User: A methionine lies amid the helices and loop that form this site on a bacterial DUF86 domain-containing protein. I have a 92-residue minibinder designed against it.

Target: MPKADEVRLRHMLDAGREALGYVQGRSRADLESDTMLARAVVRCLEIIGEAAARTSEATRSRYNQVPWAEMVGMRNSLIHAYFDIDLDTVWATLMDDLPPLIAKVEAILAAAHASGS

Starting binder: GREEKKERVKEEVKREFPDPLFEEIIDLFVDAQFEGEANADRLSASDLIAQFRVLLKIVRRSASPEEFKEKALEIVRGKGEVLRREREEEER

Predicted complex (target, then binder):
């Protein structure tokens, strides 16, 4: 795996962990009532999607268990539409999609460092 | 070439999302993606179908099909402009 793609995976991991940290102990309703929280998590999702968009085709094909196109699509949809977005969808992404993504990226990075095989 | 691939991708996305409401949204969505990405090989129909499905989920539910369409078009038009600017910055 190219070093640049490893960096992109680390950016995805860091942003995913940051987003989950922001919503720890919070609820879906908090996304609507706390504009700063909503903006912060949306920005993290944008960072994840940008890293995914920059990741090489070879890396994306090799680790096709990662939902590359969906993450890129989320970022591309959020850029100009924050105030018109479906916060139920954002919340579901945080609760349902982000933890498995983090686990998958952690496993990929661990395997890359252990590879000599 | 590129224009032929773009039209083929539009047809494939429309086949996946056949509701006439989406036809104009799909045209502009695919146009924006091709404008924002220099490497046409990164613009597969399957990837754009996945991305369009996310767009449909992220657009706030509306009381009418017309309102939904206008929200989606606003996102697509703004998104295309941002992607274009980002490419120009990368080429700096």
């Amino acid at each position: 795996m190219p070093k640049a793609d490893e960096v992109r995976l680390r950016h995805m991991l860091d942003a995913g962990r940051e987003a989950l940290g922001y919503v720890q102990g919070r609820s879906r309703a908090d996304l609507e009532s706390d504009t700063m929280l909503a903006r912060a998590v949306v920005r993290c999702l944008e960072i994840i999607g940008e890293a995914a968009a920059r990741t090489s085709e070879a890396t994306r094909s090799r680790y096709n268990q990662v939902p590359w196109a969906e993450m890129v699509g989320m970022r591309n949809s959020l850029i100009h539409a924050y105030f018109d977005i479906d916060l139920d969808t954002v919340w579901a992404t945080l609760m349902d999609d982000l933890p498995p993504l983090i686990a998958k990226v952690e496993a990929i990075l661990a395997a890359a460092h252990a590879s000599g095989s | 070439g590129r224009e032929e691939k773009k039209e083929r991708v539009k047809e494939e996305v429309k086949r996946e999302f056949p509701d006439p409401l989406f036809e104009e949204i799909i045209d502009l969505f695919v146009d924006a993606q091709f404008e924002g990405e220099a490497n046409a090989d990164r613009l597969s129909a399957s990837d754009l179908i996945a991305q369009f499905r996310v767009l449909l989920k992220i657009v706030r539910r509306s009381a009418s099909p017309e309102e939904f369409k206008e929200k989606a078009l606003e996102i697509v038009r703004g998104k295309g402009e941002v992607l274009r600017r980002e490419r120009e910055e990368e080429e700096r």

How do they meet?

Expert: The structures and outcomes here are all computed predictions about the interface, not measurements. On binder helix 3, Val54 and Ile58 rest against that methionine, the target's Met74. Helix 4 runs alongside, its Glu86 forming a salt bridge with target Arg75. Each mutant is made from and compared with the best design so far, the reference.

User: Would Leu55 to Val with Lys57 to Glu make the binder better?

Expert: Probably not; it looks far worse. Leu55 only grazes target Ser77, and Lys57 hydrogen-bonds through its backbone to target Thr89. The mutant has no reliable placement, and those contacts don't explain why.

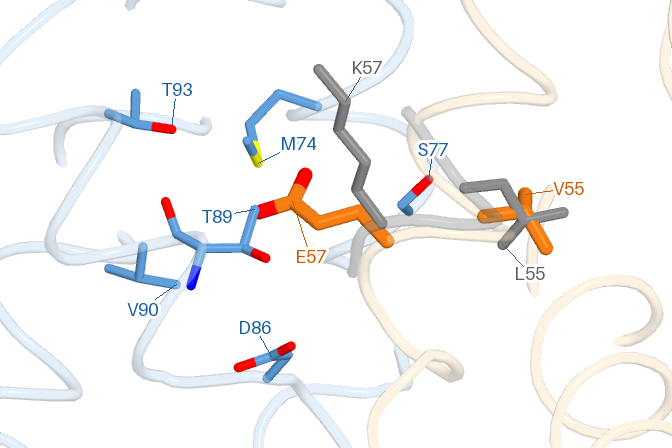
Lys57 to Glu and Leu55 to Val near target Ser77 and Thr89, with old side chains gray, new ones orange and target residues blue. Throughout, dashed lines are the polar contacts of just the one model drawn; the discussion ignores those that don't recur across predictions.

User: In brief, what follows from Arg42 to Lys with Val54 to Leu?

Expert: A large predicted decline, with no convincing complex. Arg42, in a binder loop, hydrogen-bonds to the target backbone at Ala53 and Thr55, while Val54 fits against target Glu70, Gly73 and Met74. Leucine may crowd that spot, though its effect can't be separated from the lysine's.

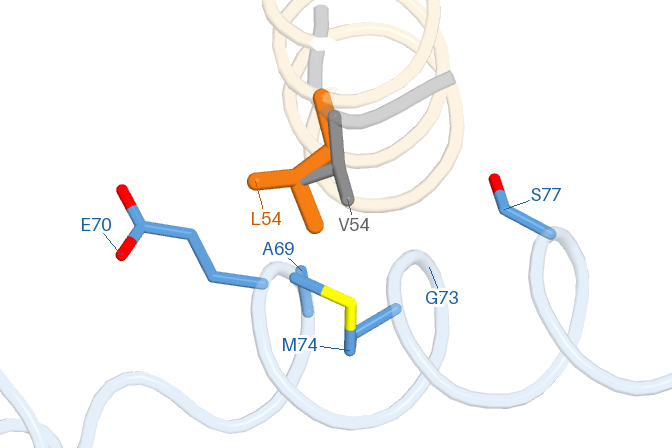
Val54 to Leu beside target Glu70, Gly73 and Met74.

User: Do Asp47 to Met, Arg61 to Tyr and Glu90 to Gln improve binding?

Expert: No, predicted binding is much worse. Asp47 lies against target Ala69, Arg61 brushes target Asp86, and Glu90 has no steady partner. Three charges vanish together, and with the mutant's position uncertain, none can be singled out.

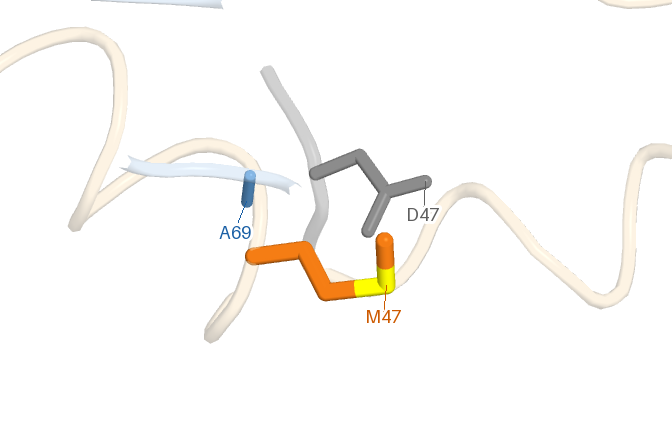
Asp47 to Met beside target Ala69.

User: Would Gln33 to Met, Glu74 to Lys and Glu86 to Asp help?

Expert: Probably not; this looks far worse and docks unreliably. Gln33, on binder helix 2, hardly reaches target Asn76. Lysine could in principle relieve Glu74's repulsion from target Asp84, but the shorter aspartate at binder position 86 may struggle to reach target Arg75.

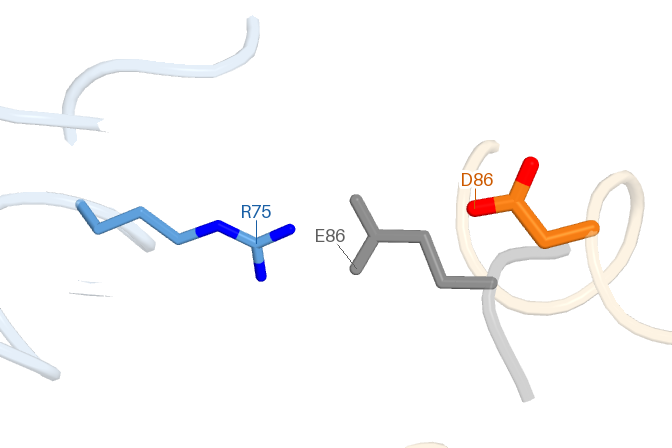
Glu86 to Asp beside target Arg75.

User: What is the verdict on Glu12 to Ala, Ile58 to Phe and Lys71 to Arg?

Expert: A predicted improvement, and the new reference. Phe58 keeps isoleucine's contacts with target Met74, Ser77, Leu78 and Thr89 and its backbone bond to Asp86, while trading target Ile85 for Val90. The larger ring plausibly fills this mostly hydrophobic pocket better, although binder Gln51 loses its hydrogen bond to target Asn76. Binder positions 12 and 71 make no steady contact, but their contribution isn't separated out.

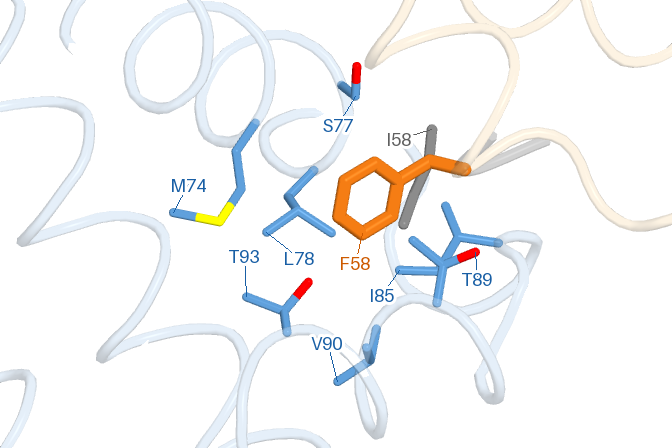
Ile58 to Phe among target Met74, Leu78, Ile85 and Val90.

User: Does Leu55 to Pro with Phe58 to Ile strengthen binding?

Expert: No, expected binding falls sharply, and no clear arrangement emerges. The pocket loses its ring. Leu55 scarcely meets target Ser77, but proline lacks the backbone hydrogen a helix needs and may distort helix 3.

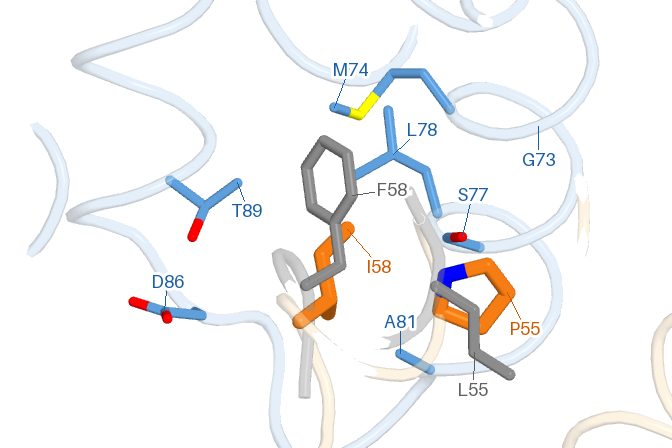
Phe58 to Ile and Leu55 to Pro near target Met74, Ser77 and Leu78.

User: Would Asp47 to Tyr with Arg61 to Leu be better?

Expert: Probably not; it looks much worse, with no dependable fit. In this reference Arg61 forms a salt bridge with target Asp86, which leucine cannot make. Tyrosine also removes aspartate's charge and puts a large ring beside target Ala69.

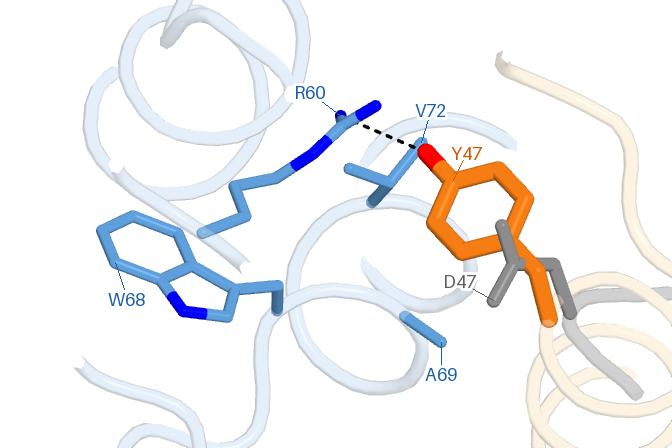
Asp47 to Tyr near target Trp68, Ala69 and Val72.

User: Sum up Phe58 to Gln with Gly78 to Gln.

Expert: A steep predicted decline, leaving the binder's placement unresolved. Polar glutamine probably suits the pocket around target Met74 and Leu78 poorly. The other glutamine adds bulk where Gly78 skims target His80.

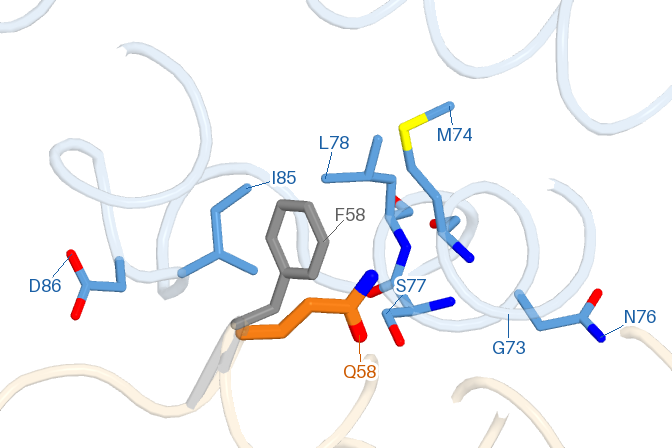
Phe58 to Gln among target Met74, Ser77 and Leu78.

User: Does Arg42 to Leu with Lys79 to Arg bind better?

Expert: No, predicted binding stays about the same, so the reference stands. Leu42 removes a like charge near target Arg60 but finds no partner, and Arg79 leans on target Asn76 as lysine does. Binder Glu90 loses a salt bridge to target Arg54.

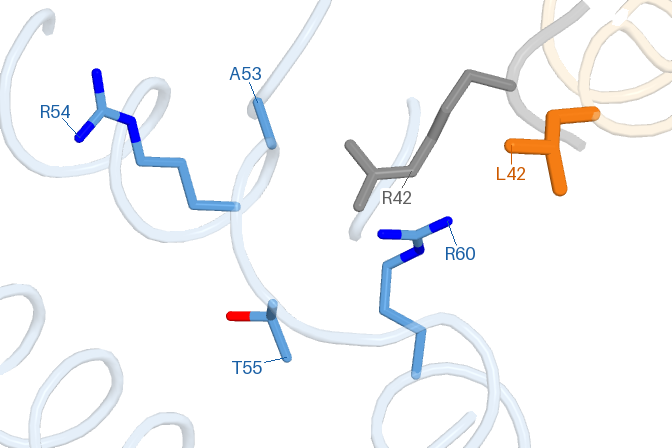
Arg42 to Leu near target Ala53, Arg54 and Arg60.

User: Would Asp47 to Ser with Arg61 to Gly improve it?

Expert: Probably not; it looks far worse, without a trustworthy docked structure. Serine is small, so crowding where Asp47 meets target Ala69 seems unlikely. Glycine gives up the salt bridge to target Asp86 and may loosen the binder's loop.

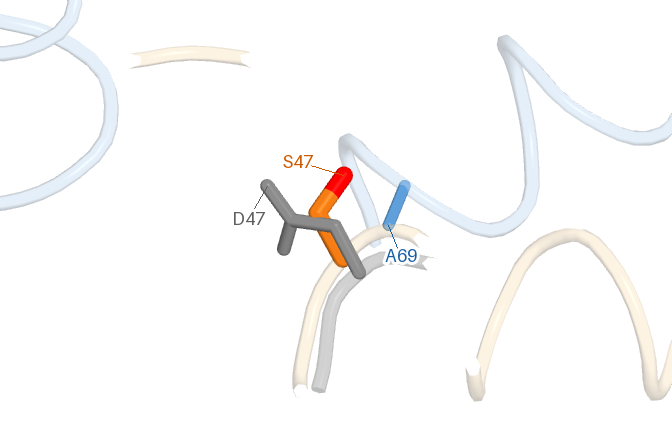
Asp47 to Ser beside target Ala69.

User: What results from Phe58 to Tyr, Arg61 to Asp and Glu86 to Tyr?

Expert: A major predicted decline. Tyr58 keeps the pocket contacts and adds a hydrogen bond to target Thr93. However, Asp61 turns a salt bridge with target Asp86 into a meeting of like charges, and binder Tyr86 swaps glutamate's bridge for packing against target Arg75 and Ile79. Binder Ala50 also leaves target Glu70. The lost charge pairs may account for part of the drop.

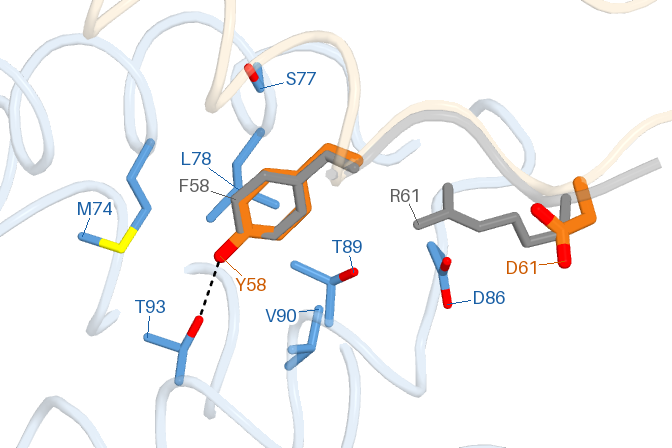
Phe58 to Tyr and Arg61 to Asp near target Met74, Asp86 and Thr93.

User: Do Ala50 to Ile, Lys57 to Leu and Arg61 to His raise binding?

Expert: No, the mutant is predicted to bind worse. Ile50 touches target Ala69 as well as Glu70, and Leu57 keeps the backbone bond to target Thr89. His61 replaces the salt bridge to target Asp86 with a hydrogen bond. Binder Phe58 loses target Val90 and its backbone bond to Asp86, suggesting a less well seated ring.

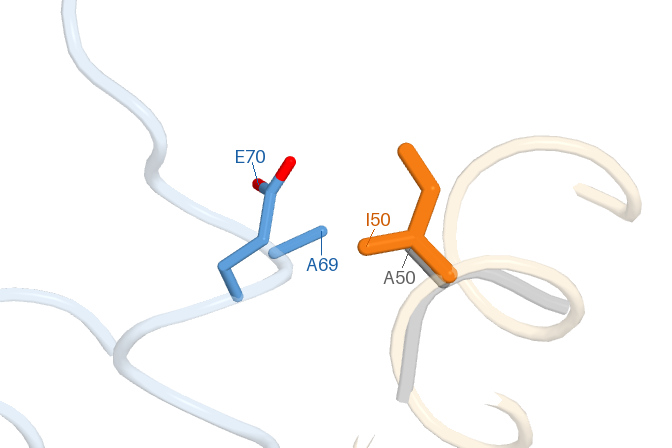
Ala50 to Ile beside target Ala69 and Glu70.

User: Would Arg60 to Pro with Lys79 to Met make the binder better?

Expert: Probably, yes, by a wide margin, and this mutant becomes the reference. Pro60 keeps contact with target Ile85, and Met79 with target Asn76. Binder Arg61 gains a salt bridge to target Asp88, while binder Glu74 and Ile75 reach target Phe83 and Glu74 escapes the like charge of target Asp84. Proline may stiffen the loop favorably, though methionine could contribute too.

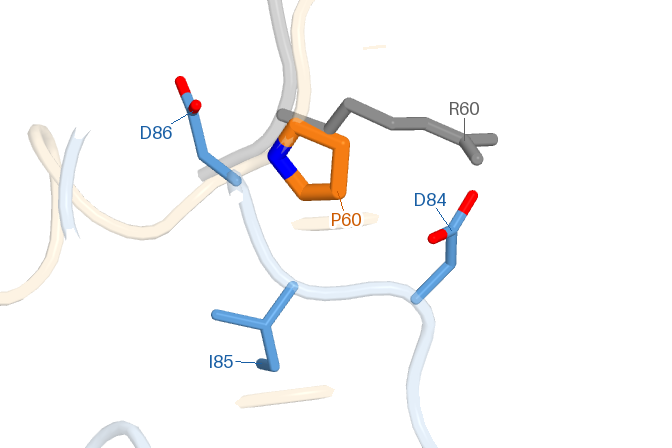
Arg60 to Pro beside target Asp84, Ile85 and Asp86.

User: Briefly, what comes of Asp47 to Glu with Gln51 to Asn?

Expert: A large predicted decline. The longer Glu47 brings its charge near target Glu57. The shorter Asn51 bonds to the target's Ala69 backbone but no longer packs against Ala69 or Val72. The contacts with target Phe83 go too, so repulsion and looser packing are both plausible causes.

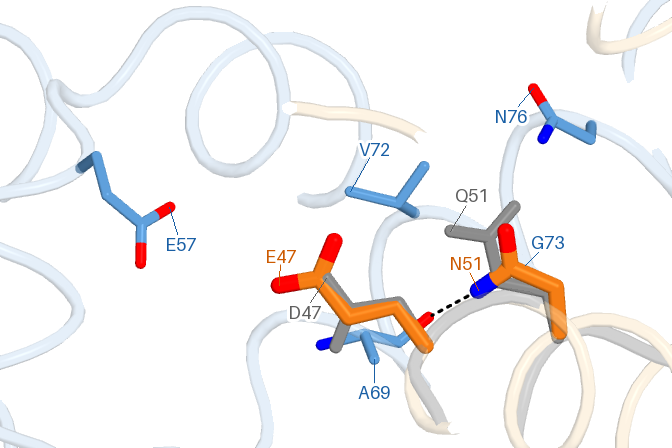
Gln51 to Asn and Asp47 to Glu near target Glu57, Ala69 and Val72.

User: Do Phe58 to Tyr, Met79 to Ile and Leu83 to Met improve binding?

Expert: No, modelled binding is far worse. Tyr58 again bonds to target Thr93, perhaps without repaying the cost of burying a hydroxyl. Binder Ile79 still meets target Asn76, binder position 83 loses its faint contacts, and binder Ile75 leaves target Phe83.

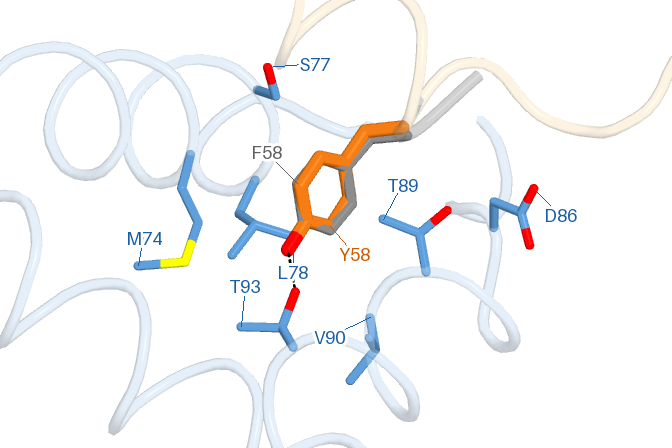
Phe58 to Tyr among target Met74, Val90 and Thr93.

User: Would Val9 to Ile with Ile75 to His help?

Expert: Probably, yes, and both mutations carry forward. His75 trades packing against target Ser77 and Phe83 for Ala81, and hydrogen-bonds to the backbone and side chain of target Asp84. Binder Arg71 now forms a salt bridge with that aspartate too. This polar pairing likely helps, though binder position 9, which makes no steady contact, changes alongside it.

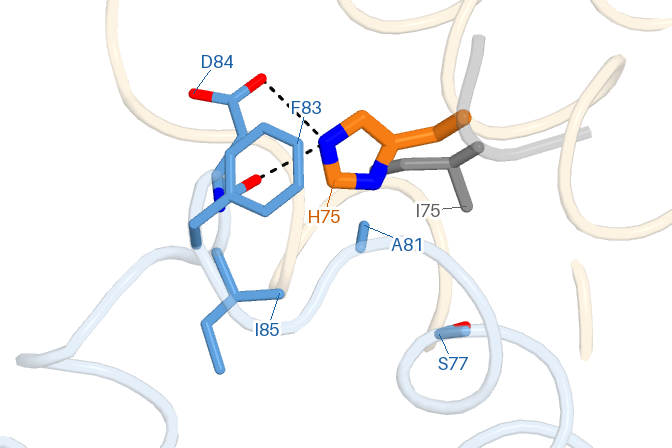
Ile75 to His near target Ala81, Phe83 and Asp84.

User: What is the effect of Val54 to Lys with Arg71 to His?

Expert: A severe predicted decline, with no settled complex. Lysine puts a long, charged chain into valine's close fit against target Gly73 and Met74, and histidine probably cannot sustain the salt bridge to target Asp84.

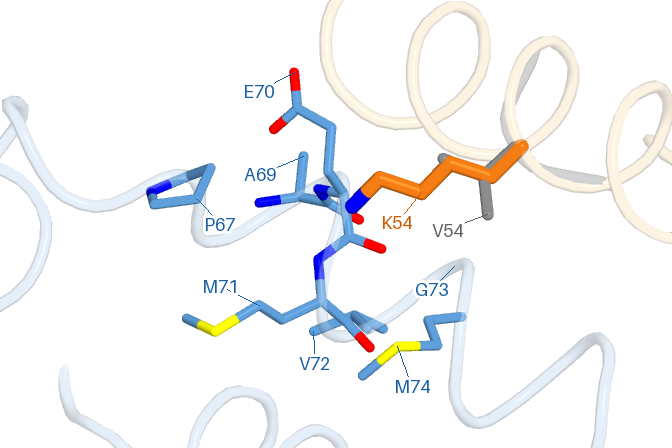
Val54 to Lys near target Glu70, Gly73 and Met74.

User: Does Lys57 to Tyr with Glu86 to Ala bind better?

Expert: No, expected binding is worse. Tyr57 retains the backbone bond to target Thr89, but Ala86 drops the salt bridge to target Arg75. That loss is the likelier cause, despite binder Val82 regaining target His80.

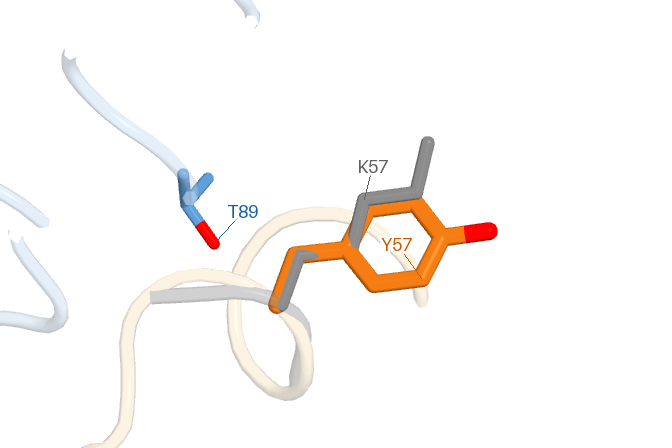
Lys57 to Tyr beside target Thr89.

User: Which design comes out best?

Expert: The one carrying Val9 to Ile, Glu12 to Ala, Ile58 to Phe, Arg60 to Pro, Lys71 to Arg, Ile75 to His and Lys79 to Met. It is predicted to be far better than the start, with a confidently modelled interface.

Final binder: GREEKKERIKEAVKREFPDPLFEEIIDLFVDAQFEGEANADRLSASDLIAQFRVLLKFVPRSASPEEFKERALEHVRGMGEVLRREREEEER

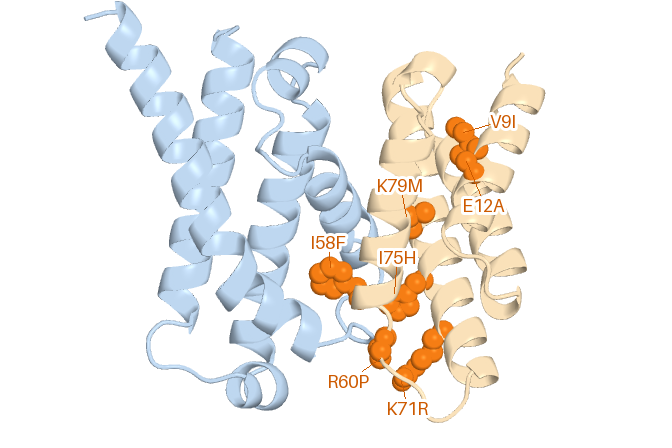
The final complex, with the target pale blue, the binder pale orange and side chains that differ from the start as orange spheres.

User: What does this target want from a binder?

Expert: The predictions favor phenylalanine at binder position 58 in the pocket around target Met74, with the binder's compact Ala50 and Val54, plus Asp47 and Gln51, along the target helix. They favor His75 and Arg71 as partners for target Asp84, Glu86 opposite target Arg75, and binder Pro60 together with Met79. On the binder they disfavor polar groups at 58, longer side chains at 54, proline within helix 3, and replacing Asp47, Arg61 or Glu86. Because the mutations come in groups, each single-position preference remains an inference.